# Substitutions in a minibinder against the toxin RelE

A phenylalanine on a loop of the bacterial addiction module toxin RelE offers its aromatic ring to a 67-residue helical minibinder. The site continues across neighbouring strands to a short helical segment. All structures and binding effects here are predicted by evaluating modelled interfaces, and none is measured.

Target sequence: MTSVPLWELRISKVVEKSVRRAPRPDRERLLHALDDMRQNPFTGDVARLKGEPSTFRRRVGDWRVLFDVYVSHRIVEVVAIVRRTTTTHRHR

Starting binder: QAFRLRLSKNPEEVRRELAQFEEAAFQMIRQSPGMSEESRIDMKEFVRQQLRDYLKEYLRALRRRRQ

Predicted starting complex, target first:
């Protein structure tokens, strides 16, 4: 079966550096998520960001991948990769 | 870029190209496992609106070139 045309994934050097600095298990998951986005930007744990016209958030473990989708060009632009604050809920 | 190149194309051909991109995006949304129906509707509406806005800008630019 021939594959569907891939999306162009655009990542700045700043974002690429963030991926390289992630701990290895997280880095591997992030790299797989980026490959998945080339095939289908809407797959995975994805939601639109409120108040943003074209920005989405993808959850990857403790990380959030923020990206813009441009359907007219089949481009996905990764805007940021951030780690969620890891402070646990207080137990009382 | 792609927008400027499309200004030199037949508008009906541009409409068909954008419709193809729209349908492909709808298929990807339908095929995404684990997505709620609410999210599917929201993402399909995003696709519709983005392409609608793009086409509006394209047609406005075409009208400017027809002086």
């Amino acid at each position: 079966m021939t594959s569907v045309p891939l999306w162009e994934l655009r990542i700045s050097k700043v974002v690429e550096k963030s991926v390289r600095r992630a701990p290895r298990p997280d880095r591997e998951r992030l790299l797989h998520a980026l490959d998945d986005m080339r095939q289908n930007p809407f797959t995975g744990d994805v939601a639109r960001l409120k108040g943003e016209p074209s920005t989405f958030r993808r959850r990857v473990g403790d990380w959030r991948v923020l990206f813009d989708v441009y359907v007219s060009h089949r481009i996905v632009e990764v805007v940021a990769i951030v780690r969620r604050t890891t402070t646990t809920h207080r137990h009382r | 870029q792609a927008f400027r190149l499309r200004l030199s194309k037949n508008p009906e051909e541009v409409r068909r190209e954008l419709a193809q991109f729209e349908e492909a995006a709808f298929q990807m949304i339908r095929q995404s496992p684990g997505m709620s129906e609410e999210s599917r509707i929201d993402m399909k509406e995003f696709v519709r609106q983005q392409l609608r806005d793009y086409l509006k800008e394209y047609l406005r630019a075409l009208r400017r070139r027809r002086q």

The binder's second helix runs past target Trp7, Asn40 and Phe42, while its third lies across Arg48, Phe56 and the stretch from Val69 to His73. Each round alters the parent sequence, meaning the best design so far, and is compared with it.

## Round 1: Phe21Ala and Phe46Leu

With Phe21Ala and Phe46Leu, predicted affinity falls sharply. In the parent, Phe21 of the second helix rests against target Val71, Ser72 and Arg74, and Phe46 of the third covers Arg48, Ser54, Phe56 and Val69. The variant has no reliable placement. Removing both rings probably leaves too little buried surface, though their shares cannot be separated.

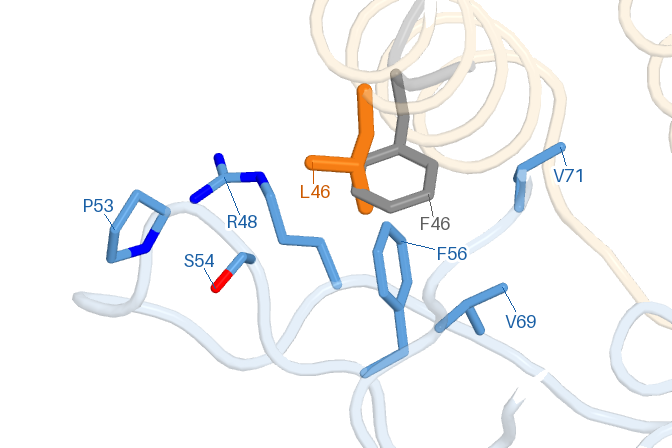
Phe46Leu near target Arg48, Phe56 and Val69, with the old side chain gray, the new one orange and target residues blue. Here and below, any dashes link polar atoms that lie close in one sampled model; a bond that most other predictions lack is treated as absent in the text.

## Round 2: Ile29Tyr

Our model estimates that Ile29Tyr greatly diminishes binding. Ile29, in the second helix, makes a nonpolar contact with target Phe42. With tyrosine, the complex cannot be modelled with confidence, which suggests that a long, hydroxyl-tipped ring fits poorly here.

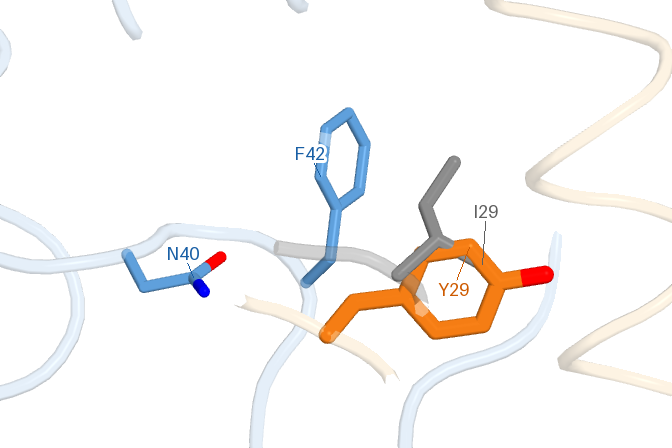
Ile29Tyr beside target Asn40 and Phe42.

## Round 3: Gln50Met and Tyr54His

The Gln50Met and Tyr54His variant will presumably bind far more weakly than the parent. From the third helix, Gln50 hydrogen-bonds to the backbone of target Val69 and Val71 and touches Tyr70, while Tyr54 lies against Ser72 and His73. Methionine cannot replace those bonds, and histidine offers a smaller ring. Either could explain why no dependable arrangement emerges.

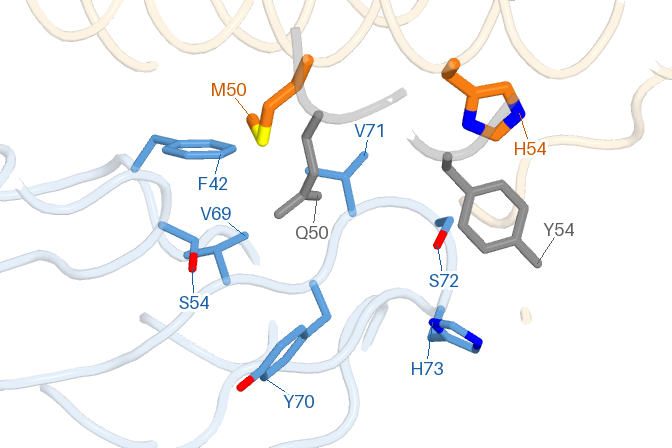
Gln50Met and Tyr54His along target Val69 to His73.

## Round 4: Met28Lys

When the binder is modified by Met28Lys, its computed affinity drops steeply. Met28, in the second helix, contacts target Trp7 and Asn40, and its backbone hydrogen-bonds to Asn40. The lysine variant's position is uncertain. Target Arg74 is nearby, so repulsion between positive charges is a plausible cause.

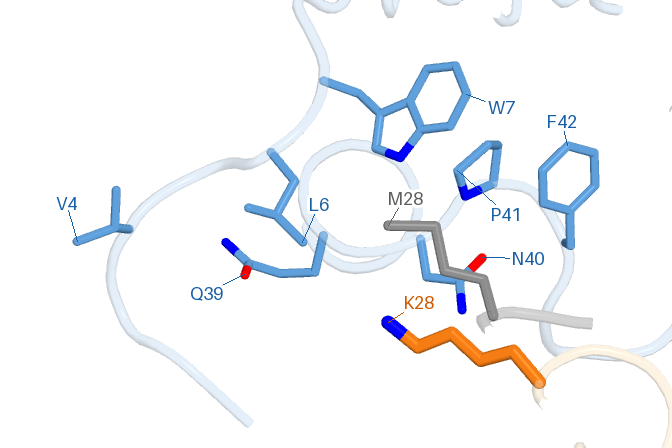
Met28Lys among target Trp7, Asn40 and Phe42.

## Round 5: Phe3Leu and Ala25Phe

The model estimates much weaker binding for Phe3Leu with Ala25Phe. In the first helix, Phe3 only grazes target His73, whereas Leu3 contacts Ser72 and pairs with its backbone. In the second, Ala25 just reaches Phe42 and Val71, whereas Phe25 presses against Trp7, Val71 and Arg74.

Elsewhere, binder Arg6 loses its hydrogen bond to the Ser72 backbone, Gln50 leaves Tyr70 and Leu51 leaves Ser72. The new contacts appear to come at the cost of the original fit.

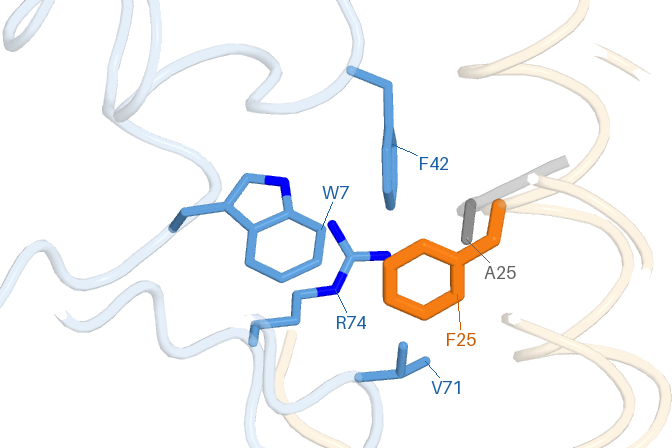
Ala25Phe facing target Trp7, Phe42, Val71 and Arg74.

## Round 6: Ala25Leu

The Ala25Leu variant is expected to bind more weakly than the parent. Leu25 only brushes target Trp7 and Val71. Binder Phe3 gains Arg74 and Phe46 gains Val71, but the Arg6 hydrogen bond disappears again, along with the contacts of Phe21 with Ser72 and Val47 with Val71. Both larger residues at position 25 accompany a disturbed interface, suggesting that space there is limited.

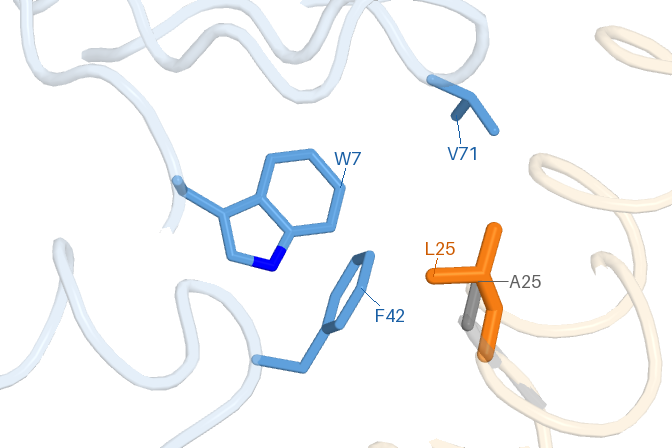
Ala25Leu near target Trp7, Phe42 and Val71.

## Round 7: Asp42Ala and Leu51Thr

Asp42Ala and Leu51Thr together lower predicted affinity severely. In the third helix, binder Asp42 forms a salt bridge with target Arg48, and Leu51 meets Val71 and Ser72. Alanine removes the charge, and threonine is shorter and more polar than leucine. The model cannot settle on a complex, and either change may be responsible.

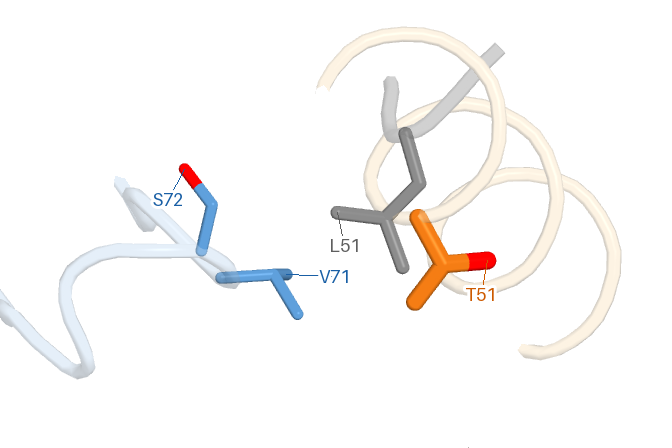
Leu51Thr beside target Val71 and Ser72.

## Round 8: Asp42Tyr and Phe46Tyr

By our estimate, Asp42Tyr with Phe46Tyr greatly reduces binding. The first gives up the salt bridge to target Arg48, and the second adds a hydroxyl to the ring that meets Phe56 and Val69. No trustworthy structure results, so lost charge pairing and crowding both remain possible explanations.

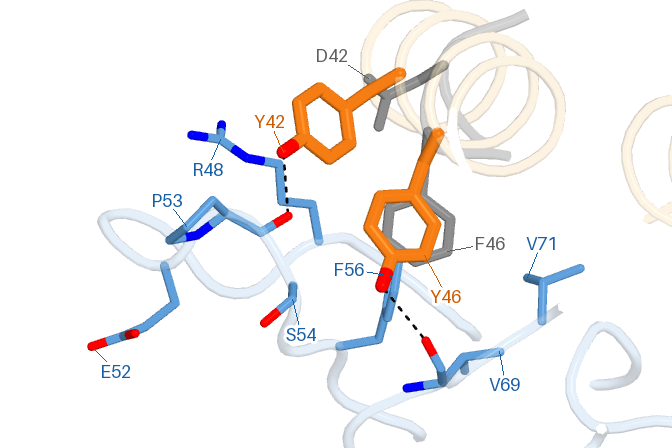
Asp42Tyr and Phe46Tyr around target Arg48, Phe56 and Val69.

## Round 9: Tyr54Phe

The Tyr54Phe variant will presumably bind much more weakly than the parent. Without the hydroxyl, the ring keeps target Ser72 but loses His73. The first helix also changes partners: Phe3 meets Arg74, Arg4 meets His73, and the Leu5 backbone bonds to Ser72 as Arg6 lets go. Binder Gln50 loses Tyr70. The hydroxyl may help position this region, although no hydrogen bond from it is seen.

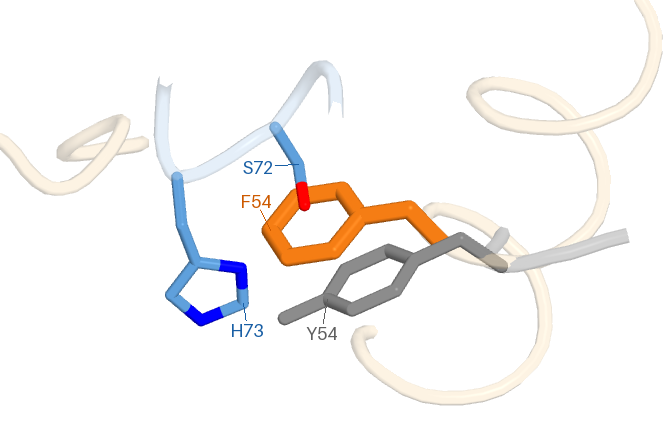
Tyr54Phe next to target Ser72 and His73.

## Round 10: Met28Asp

With Met28Asp, predicted affinity rises sharply. Methionine lay against target Trp7 and Asn40. Aspartate keeps the Asn40 contact and backbone bond, hydrogen-bonds to Trp7, touches Phe42 and forms a salt bridge with Arg74. Binder Ala24 also reaches Val4.

A carboxylate can accept a hydrogen bond from the indole while pairing with the arginine. Given the opposite result with lysine, this pocket appears to prefer negative charge. The variant becomes the parent sequence.

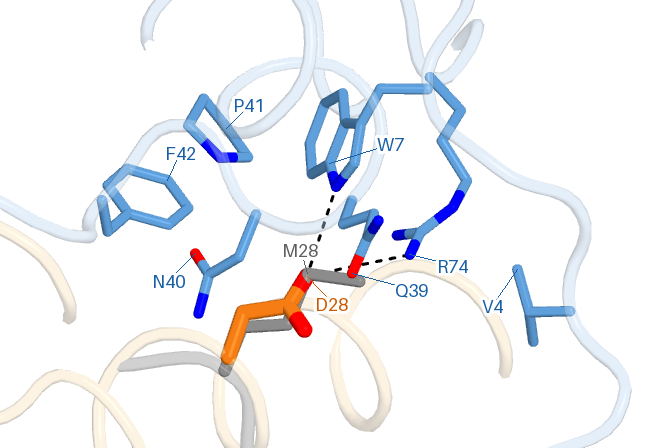
Met28Asp among target Trp7, Asn40, Phe42 and Arg74.

## Round 11: Leu51Ile

The model estimates that Leu51Ile leaves binding essentially unchanged. Isoleucine, of the same size and similarly nonpolar, retains target Val71 and Ser72. Binder Ser32 gains Thr43, while Met43 loses Val46. The parent is kept.

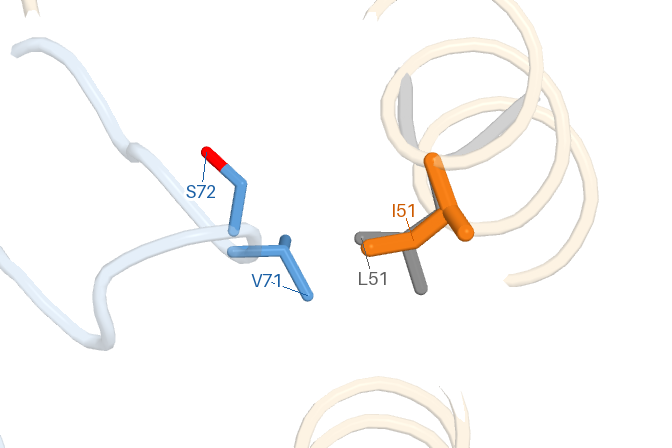
Leu51Ile beside target Val71 and Ser72.

## Round 12: Phe46Leu and Leu51Val

The Phe46Leu and Leu51Val variant is expected to bind less well than the parent. Leu46 keeps target Arg48 and Phe56 but no longer reaches Ser54 or Val69. Val51 loses Ser72 and scarcely meets Val71. New contacts from binder Phe3 to Tyr70, and from Ala25 to Trp7 and Val71, apparently cannot offset the thinner packing of the third helix.

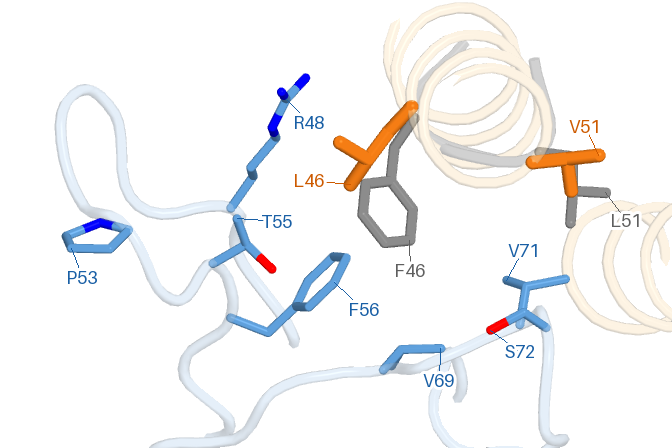
Phe46Leu and Leu51Val facing target Arg48, Phe56, Val69 and Val71.

## Round 13: Ala2Arg

With Ala2Arg, computed affinity holds steady. In the current parent, Ala2 of the first helix touches target Tyr70. Arginine keeps that contact and adds a hydrogen bond, and binder Phe3 also reaches Tyr70. A bond near the chain end may gain little over bonding to water. The substitution is not carried forward.

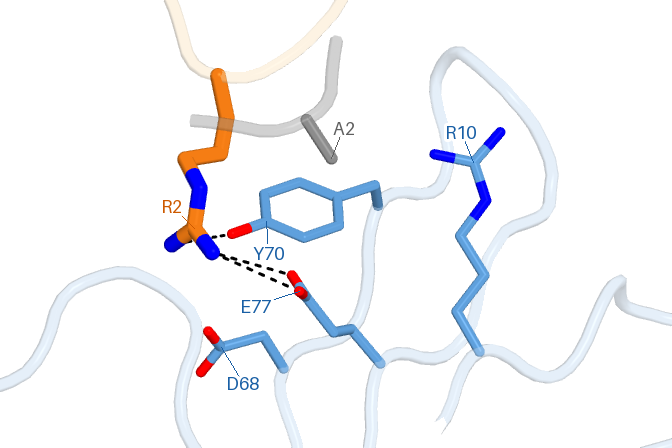
Ala2Arg near target Asp68, Tyr70 and Glu77.

## Round 14: Phe3Leu

Our model finds no real change in binding with Phe3Leu. Phe3 now rests against target His73, and leucine contacts both His73 and Tyr70, so a ring seems unnecessary. This points toward Ala25Phe as the liability in round 5, though that round used a different parent. Phe3 stays.

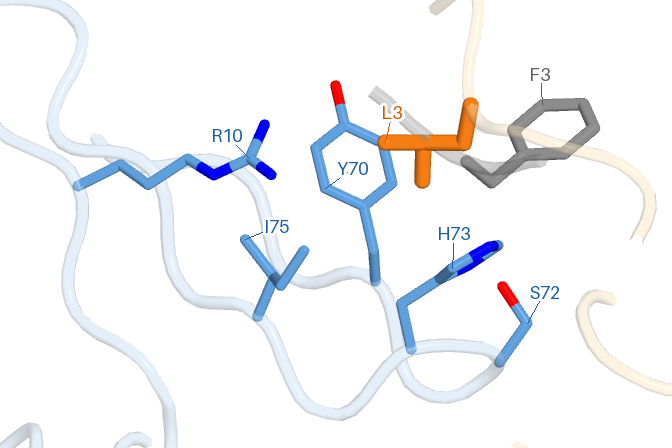
Phe3Leu beside target Tyr70 and His73.

## Round 15: Phe21Tyr

The Phe21Tyr variant will presumably bind on par with the parent. Both rings contact target Val4, Val71, Ser72 and His73, and tyrosine trades Arg74 for Pro5. The preserved aromatic surface probably accounts for the tolerance. Phe21 is retained.

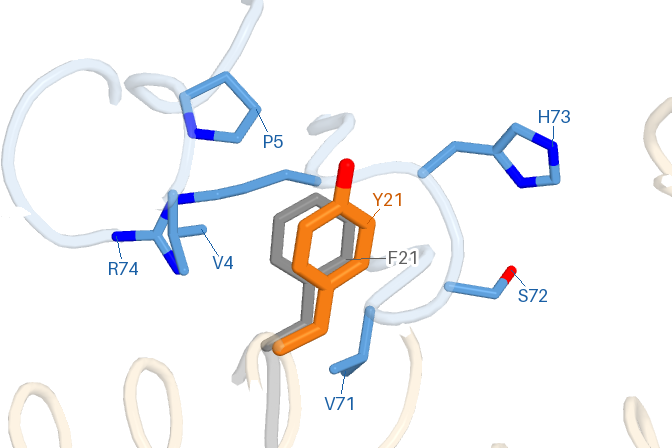
Phe21Tyr among target Val4, Pro5 and Val71 to Arg74.

## Round 16: Ala2Leu and Met35Leu

When Ala2Leu and Met35Leu are introduced, predicted affinity rises. Position 2 moves from target Tyr70 to His73. In the loop between the second and third helices, Met35 lay against Phe42, whereas Leu35 only skims Phe42 and Val46. These contacts do not clearly explain the gain, and neither substitution is tested alone. Both are carried forward.

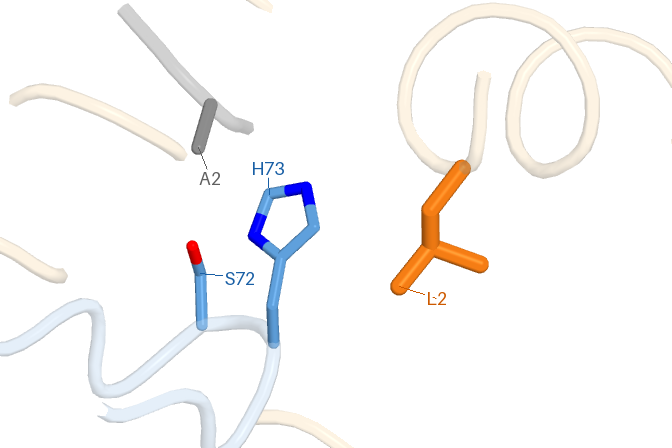
Ala2Leu near target Ser72 and His73, with the previous binder overlaid on the new pose.

## The resulting design

The best design carries Ala2Leu, Met28Asp and Met35Leu. Its interface is modelled with confidence, and it is predicted to bind far better than the starting binder.

Final binder: QLFRLRLSKNPEEVRRELAQFEEAAFQDIRQSPGLSEESRIDMKEFVRQQLRDYLKEYLRALRRRRQ

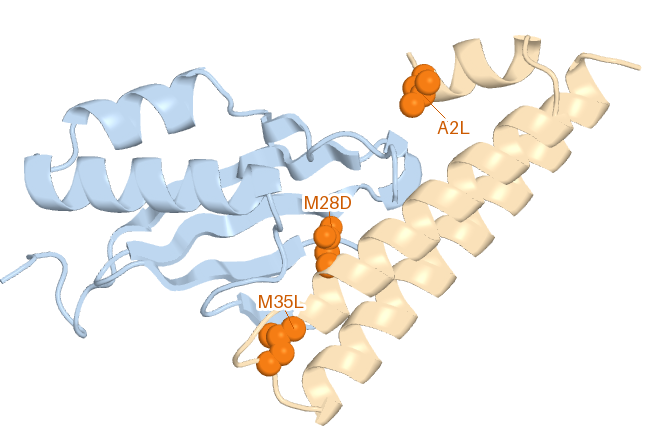
The whole final complex, with the target pale blue, the binder pale orange and side chains that differ from the start as orange spheres.

## What the predictions favor against RelE

The clearest preference is for aspartate at binder position 28, pairing with target Arg74 and Trp7. The predictions also favor keeping binder Asp42 opposite Arg48 and Gln50 against the backbone of Val69 and Val71, although these are changed only alongside other residues.

The favored packing uses phenylalanine or tyrosine at binder position 21 and leucine or isoleucine at 51 around target Val71 and Ser72, with Tyr54 beside His73. Ile29 and Met43 meet target Phe42, and Phe46 covers Phe56 and Val69, with the evidence for Phe46 coming from paired substitutions. Positions 2 and 3 are more permissive, and leucines at 2 and 35 are favored as a pair.

The predictions argue against lysine at 28, bulk at 25, tyrosine at 29, loss of the Tyr54 hydroxyl and shrinking 46 and 51 together. Added contacts are best avoided when they displace existing ones, such as the bond from binder Arg6 to the backbone of target Ser72.